# Minibinder against a *Bacillus* DUF370 domain protein

## Target and site

The target was a DUF370 domain-containing protein from an unclassified *Bacillus*; DUF marks a domain of unknown function.

Target sequence: MYVHVGEDVLVQSNDIIAILDKGSVHDSPIMLEFFQIRNHEIINLSKGEYKSIIITKHQVYLSPLASNTLNKRTKYGSQQISFK

The site combined a greasy center with a polar rim. Ile17, Leu20, Ile55 and Val60 came from strands or their edges, Ile30, Met31 and Phe34 from a helix, and Ile81 and Phe83 from the C-terminal tail. Asn14, Arg38, Glu41 and Lys57 added polar and charged groups around them.

The binder was a 93-residue minibinder. It met the site with an N-terminal segment (residues 3 to 11), the start of helix 1 and one face of helix 2.

Starting binder: GKKKFTIFNDSPIGRKILEALSSDKKKPIILYSRSETLLKLIKAILEAAYGSKNVSKVKVQQAPSKESAEETKKKAEELKNKNVEAYIFIFDN

A model of the two together, with the target as the first chain:
Amino acid sequence: MYVHVGEDVLVQSNDIIAILDKGSVHDSPIMLEFFQIRNHEIINLSKGEYKSIIITKHQVYLSPLASNTLNKRTKYGSQQISFK
Amino acid sequence: GKKKFTIFNDSPIGRKILEALSSDKKKPIILYSRSETLLKLIKAILEAAYGSKNVSKVKVQQAPSKESAEETKKKAEELKNKNVEAYIFIFDN
């Protein structure tokens, strides 16, 4: 199954590892470093402000689509785990 | 909070990571990939989503670029039977 992630780009759902909200990134110095320093390894599909990040086996995408929009296009929604 | 919506999709990789993190086992979980960049990013995502203490058992190991996918899988199966809870492969098809 393919998921439309913006700019006519399709990604196989089986290749997706995570879909993150933009806000989830800003609280992590390591992720901020990745986007500032290693941006050549990221495919930016947004013309302006991105709303979500899609992590796949092959590529990292910045998408103008919100994470909840992308979740509706996948078979499974958001997932949260409890720790003991 | 509302910003804890971090999603690991129905991929085999995402599911294995979530299952291992939900386990009571204390043995390490090894993320194995040719891409150091991807390993660092996934570890950072897990730390941001769940807190570094809760994911401390997650370790990363970079595979050599020359190693075939078959050789990588065989090596990890040998290591899986020792002192690790799970060995999770993240590499190109």

Structures and binding effects alike were computed with a model; nothing here was measured in the lab. Each design was made from the best design so far and compared with it.

## Ser11→Thr/Leu38→Asp

With Ser11→Thr/Leu38→Asp in place, the binder was predicted to underperform the best design so far, the starting binder, which was kept. Ser11, in the loop before helix 1, had touched target Asn14 and bonded through its side chain to the backbone of Ile16. Leu38, on helix 2, had rested on Lys57. The model could not place either new side chain with confidence. Asp38 gave up a greasy surface, which may have hurt, but the two mutations were not separated.

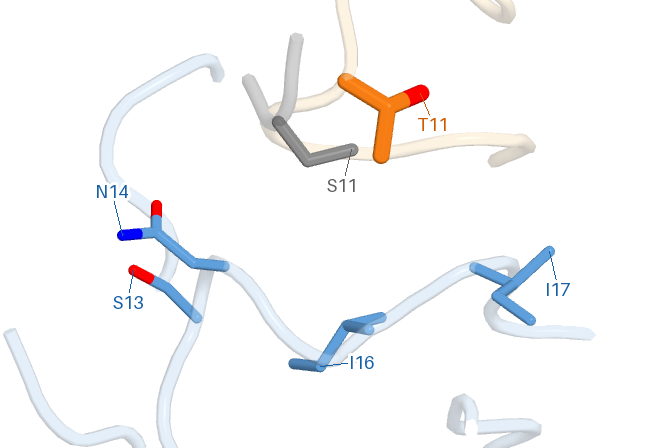
Close-up of Ser11→Thr near target Ser13, Asn14, Ile16 and Ile17, with the old side chain in gray, the new one in orange and the target's residues in blue. Dashes in these pictures mark polar contacts in a single prediction; the description keeps to bonds found in a majority of the models.

## Phe8→His/Ile13→Asn

In simulations of the complex, the Phe8→His/Ile13→Asn variant was predicted to bind less favorably than the best design so far, so the starting binder was kept. Phe8, in the N-terminal loop, and Ile13, at the start of helix 1, had both lain against target Ile17, and Ile13 also reached Lys57. Neither replacement settled into a reliable position. Swapping two greasy side chains for polar ones probably weakened the cover over Ile17, though the shares of the two mutations are unknown.

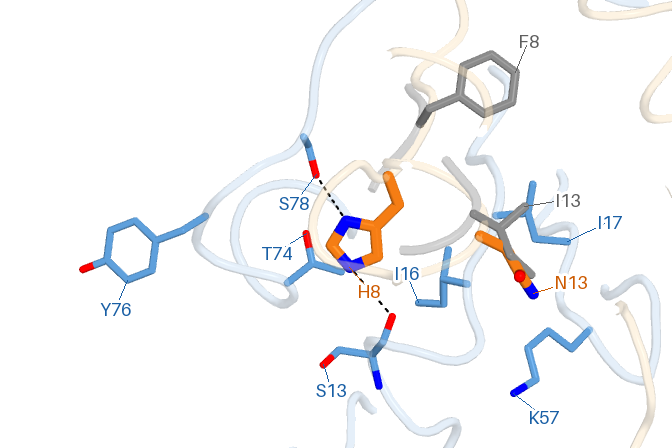
Close-up of Phe8→His and Ile13→Asn around target Ile16, Ile17, Lys57 and Thr74.

## Phe8→Asn/Ala48→Val

The model was given Phe8→Asn/Ala48→Val and predicted that the binder would outperform the best design so far; it became the new best. Phe8 had packed on target Ile17. Asn8 instead formed side-chain hydrogen bonds to the backbone of Ser13 and Ile16, while its own backbone paired with Ile17. On helix 2, Ala48 had only grazed Met31, whereas Val48 packed on Phe83.

The whole pose also shifted. The backbones of Lys3 and Phe5 now paired with Phe83 and Ile81, while Ser11 lost its bond to Ile16 and Leu41 its contact with Met31. The new polar bonds and the larger Val may both have helped, but this design could not divide the credit.

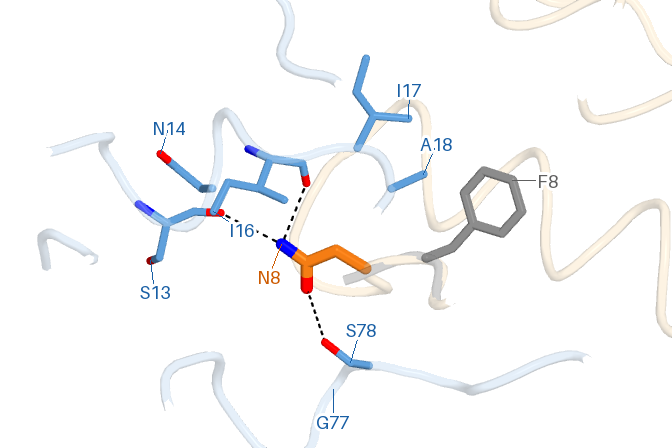
Close-up of Phe8→Asn beside target Ser13, Asn14, Ile16 and Ile17.

## Asn8→His

The Asn8→His variant, set against the best design so far, was predicted to be a weaker binder of the target, and Asn8 stayed. The backbone pairing with Ile17 survived, but the side-chain bonds to the backbone of Ser13 and Ile16 did not. His8 packed on Ile16 and Thr74 instead. The bulkier ring probably could not replace the bonds made by the compact Asn.

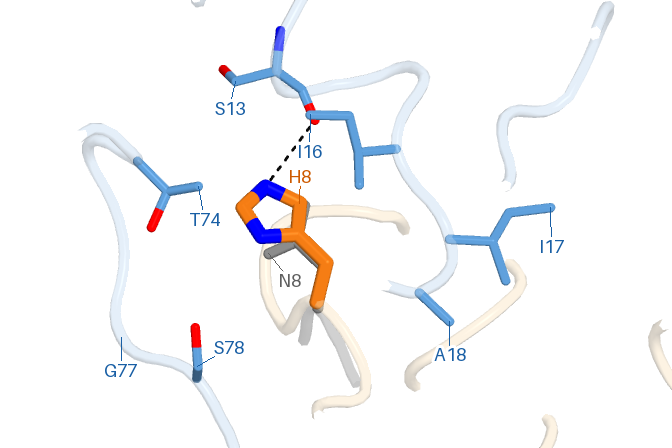
Close-up of Asn8→His near target Ser13, Ile16, Ile17 and Thr74.

## Thr37→Phe

Predicted binding after Thr37→Phe was stronger, and the mutation was carried forward. Thr37, on helix 2, had made a hydrogen bond to target Glu41. Phe37 gave that up and packed across Phe34, His40, Ile55 and Val60. A large aromatic side chain suited this greasy, partly aromatic patch, which likely outweighed the lost bond. Phe5 and Val48 also gained contact with Met31.

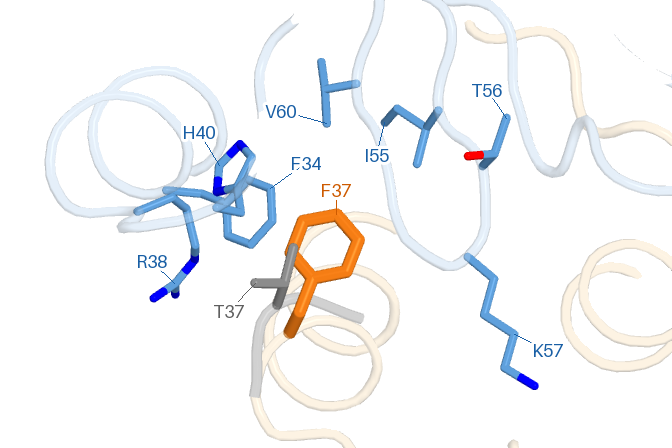
Close-up of Thr37→Phe against target Phe34, His40, Ile55 and Val60.

## Lys40→Met

With Lys40→Met applied to the binder, binding was predicted to go down, so Lys40 was kept. This helix 2 residue had packed on target Phe34 while sitting close to Arg38, which has the same charge. Met40 removed that clash of charges and touched Phe34, Ile37 and Arg38. Those local changes looked favorable, so they do not explain the result. Further away, Lys3, Lys4 and Phe5 lost contacts with Ser28, Gln80 and Met31.

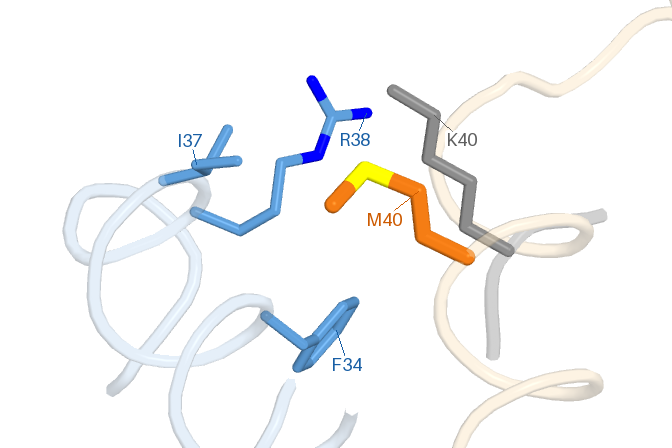
Close-up of Lys40→Met beside target Phe34, Ile37 and Arg38.

## Asn9→Lys

With Asn9→Lys in place, the binder appeared in the model to match the best design so far, which was left unchanged. Residue 9, in the N-terminal loop, paired with target Gly77 through its backbone and packed on it both before and after. Since the backbone made the hydrogen bond, the change of side chain probably mattered little.

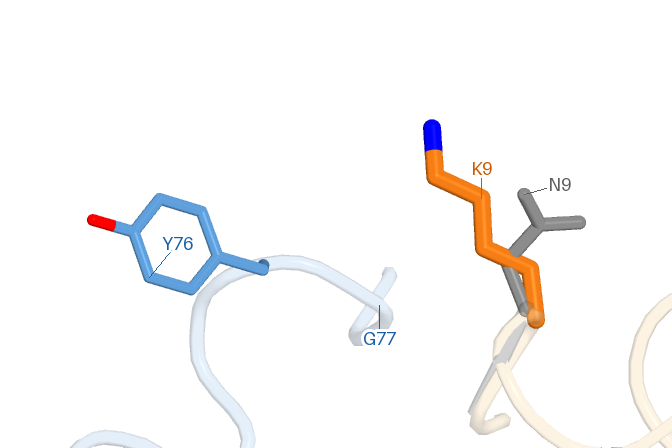
Close-up of Asn9→Lys at target Tyr76 and Gly77.

## Lys3→Met/Leu18→Tyr

In simulations of the complex, the Lys3→Met/Leu18→Tyr variant was predicted to bind far less favorably than the best design so far, and neither mutation was kept. Lys3, near the N-terminus, had packed on target Ser24, Asp27, Ser28 and Phe83. Met3 kept its backbone bond to Phe83 but packed only on Ser24. Tyr18, on helix 1, held the old contact with Gln79 and added Ile81. Losing a positive charge beside Asp27 may have contributed, but the two mutations were tested only together.

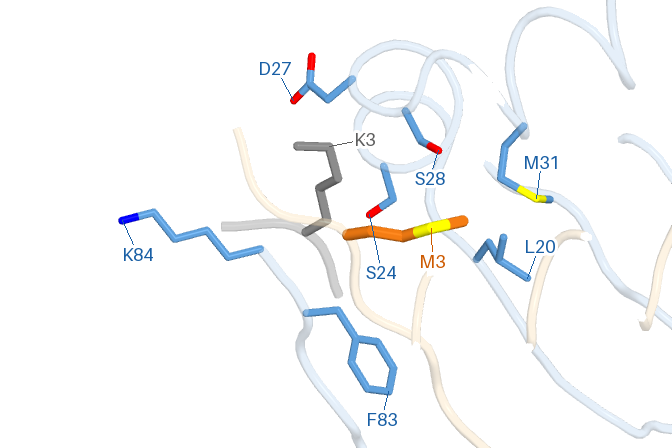
Close-up of Lys3→Met near target Ser24, Asp27, Ser28 and Phe83.

## Asn8→Asp

Asn8→Asp was assessed next, and the model had the binder falling far short of the best design so far, so Asn8 was retained. Asn8 had bonded through its side chain to the backbone of target Ser13 and Ile16, and to Ser78. Asp8 lost all of these and merely packed on Ile16, although its backbone still paired with Ile17. Asp is close to Asn in size, so its negative charge was probably the problem.

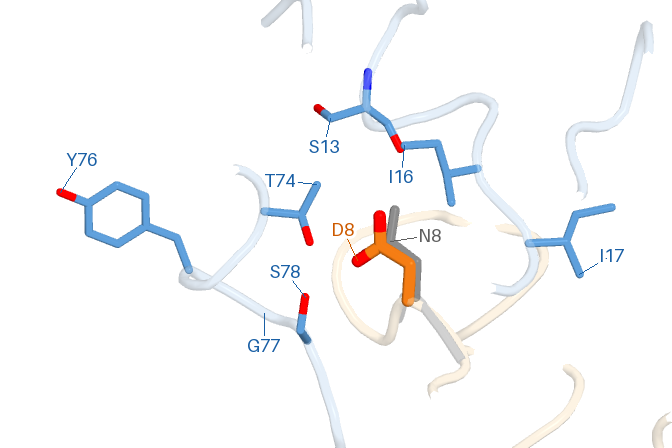
Close-up of Asn8→Asp near target Ser13, Ile16, Ile17 and Ser78.

## Ser11→Lys

The Ser11→Lys variant, set against the best design so far, was predicted to be a much weaker binder of the target, and Ser11 remained. Ser11 had only brushed Asn14, Ile16 and Ile17. Lys11 gained a hydrogen bond to Ser13 and packed on Ser13 and Asn14, yet Asn8 lost its own bond to the backbone of Ser13. The long side chain may have disturbed its neighbor's better arrangement.

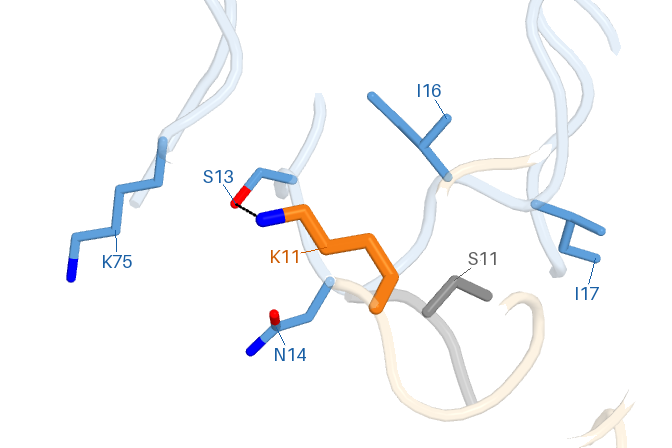
Close-up of Ser11→Lys beside target Ser13, Asn14, Ile16 and Ile17.

## Phe5→Tyr

Predicted binding after Phe5→Tyr was about the same, and the best design so far was unchanged. Both side chains, on the binder's first strand, packed on target Leu20, Ser24, Met31 and Phe83, and the backbone bond to Ile81 persisted. The shared aromatic ring probably accounts for the similar result.

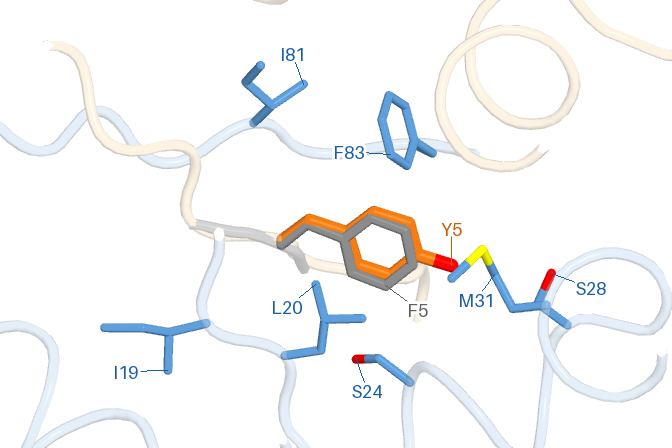
Close-up of Phe5→Tyr among target Leu20, Ser24, Met31 and Phe83.

## Ile7→Thr

With Ile7→Thr applied to the binder, binding was predicted to go down sharply, so Ile7 was kept. Ile7, on the first strand, had paired with target Gln79 through its backbone. Thr7 lost that pairing and made only slight contact with Ile17, Ala18, Gly77 and Gln79. Asn8 also lost its bond to the backbone of Ile16. The smaller, more polar side chain may have held the strand less well.

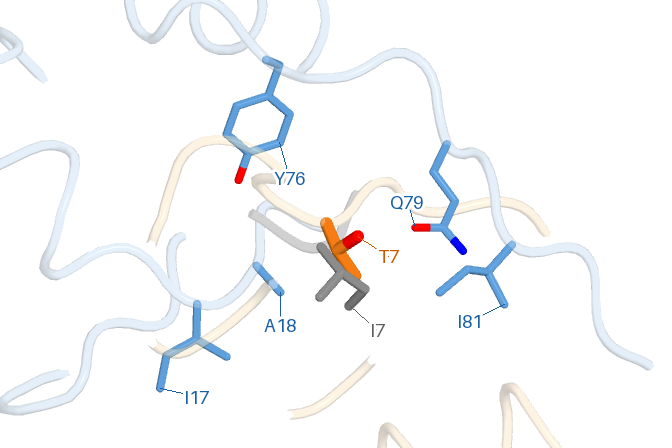
Close-up of Ile7→Thr near target Ile17, Ala18, Gln79 and Ile81.

## Ile17→Val

With Ile17→Val in place, the binder appeared in the model to match the best design so far, which stood. The binder's Ile17, on helix 1, had just grazed the target's own Ile17, and Val17 made no lasting contact. So little was at stake here that trimming a greasy side chain probably cost nothing.

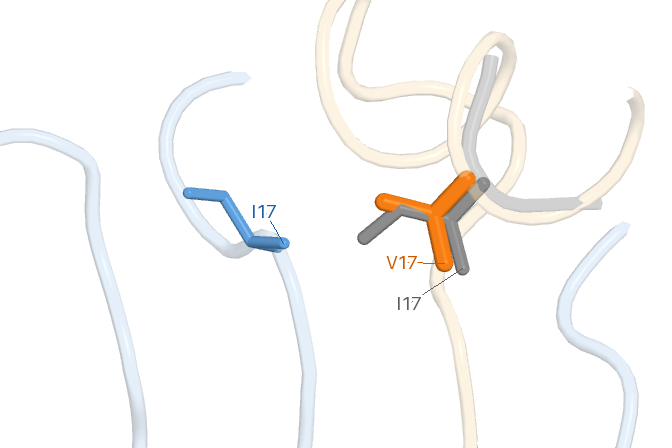
Close-up of the binder's Ile17→Val facing the target's Ile17.

## Ile13→Leu

In simulations of the complex, the Ile13→Leu variant was predicted to bind less favorably than the best design so far, and Ile13 was kept. Both side chains packed on target Ile17 and Lys57. Elsewhere, Asp10 lost contact with Asn14 and Val48 with Ile30. The two residues are similarly greasy, and the direct contacts do not explain the drop.

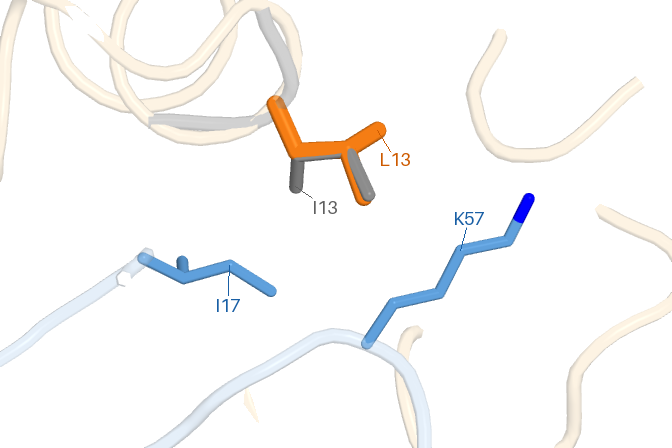
Close-up of Ile13→Leu on target Ile17 and Lys57.

## Leu41→Ala

Leu41→Ala was assessed, and the model predicted that the binder would outperform the best design so far; the mutation was carried forward. Leu41, on helix 2, had packed on target Phe34 and Ile55, while Ala41 touched only Phe34. Phe37, one helical turn away, gained contacts with Glu41 and Lys57, and the backbone of Lys4 paired with Asp21. Lys3 lost Asp27, Ser28 and Phe83. The smaller side chain may have made room for Phe37 to settle.

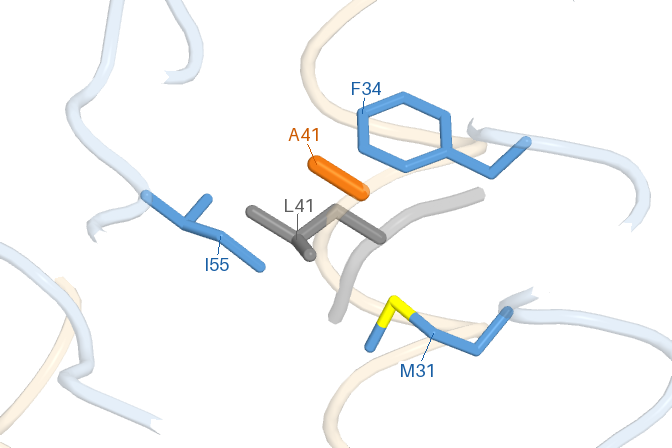
Close-up of Leu41→Ala by target Met31, Phe34 and Ile55.

## Ala44→Gly/Ser56→Lys

The Ala44→Gly/Ser56→Lys variant, set against the best design so far, was predicted to be an equivalent binder of the target, and neither mutation was adopted. Ala44, on helix 2, had packed on Ile30 and Met31, which Gly44 barely met. Residue 56, on helix 3, touched nothing on the target in either form. Glu47 exchanged its bond to the backbone of Met31 for one to Ser28, which may have offset the thinner packing.

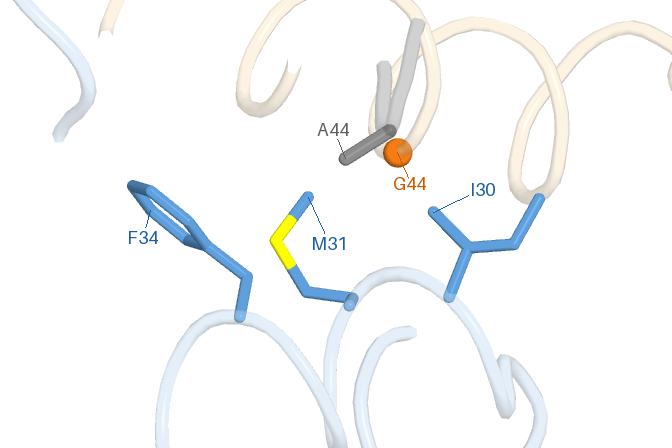
Close-up of Ala44→Gly near target Ile30, Met31 and Phe34.

## The best design overall

The best design combined Phe8→Asn, Ala48→Val, Thr37→Phe and Leu41→Ala, and was predicted to bind far better than the starting binder.

Final binder: GKKKFTINNDSPIGRKILEALSSDKKKPIILYSRSEFLLKAIKAILEVAYGSKNVSKVKVQQAPSKESAEETKKKAEELKNKNVEAYIFIFDN

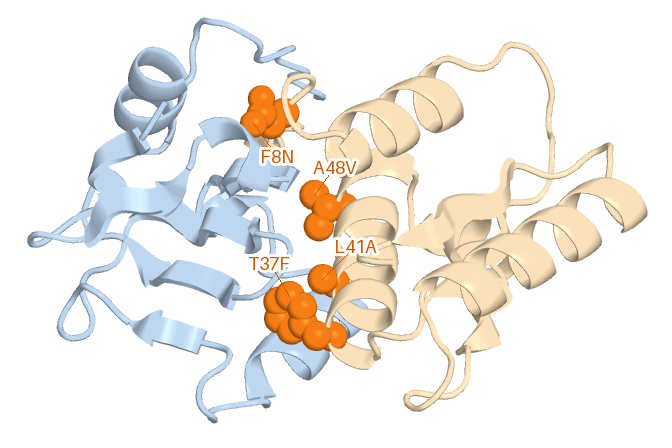
The whole final complex, with the target in pale blue, the binder in pale orange and the side chains that differ from the start as orange spheres.

## What this target wants from a binder

The predictions favored a strand-like N-terminal segment running along the target. Position 8 called for Asn, whose side chain reached the backbone of Ser13 and Ile16; His and Asp both lost those bonds and ranked lower. Position 7 favored Ile over Thr, and position 5 accepted Phe or Tyr. Position 11 was best left as Ser, with Lys clearly disfavored. Lys3 also looked worth keeping, though its replacement was tested only alongside a change at position 18.

On helix 2, the predictions favored a large aromatic side chain at position 37, over Phe34 and Val60, with a small Ala near it at position 41. Lys was preferred to Met at position 40, for reasons the contacts left open. Val48 arrived together with Asn8, so its own value is uncertain. On helix 1, Ile13 was favored over Leu, while position 17 tolerated Val.

The predictions advised against negative charge at position 8, a long charged side chain at position 11 and anything that loosens the strand at position 7. They also warned against judging by contact alone: Lys11 and Met40 gained contacts and ranked lower, while Ala41 gave one up and ranked higher.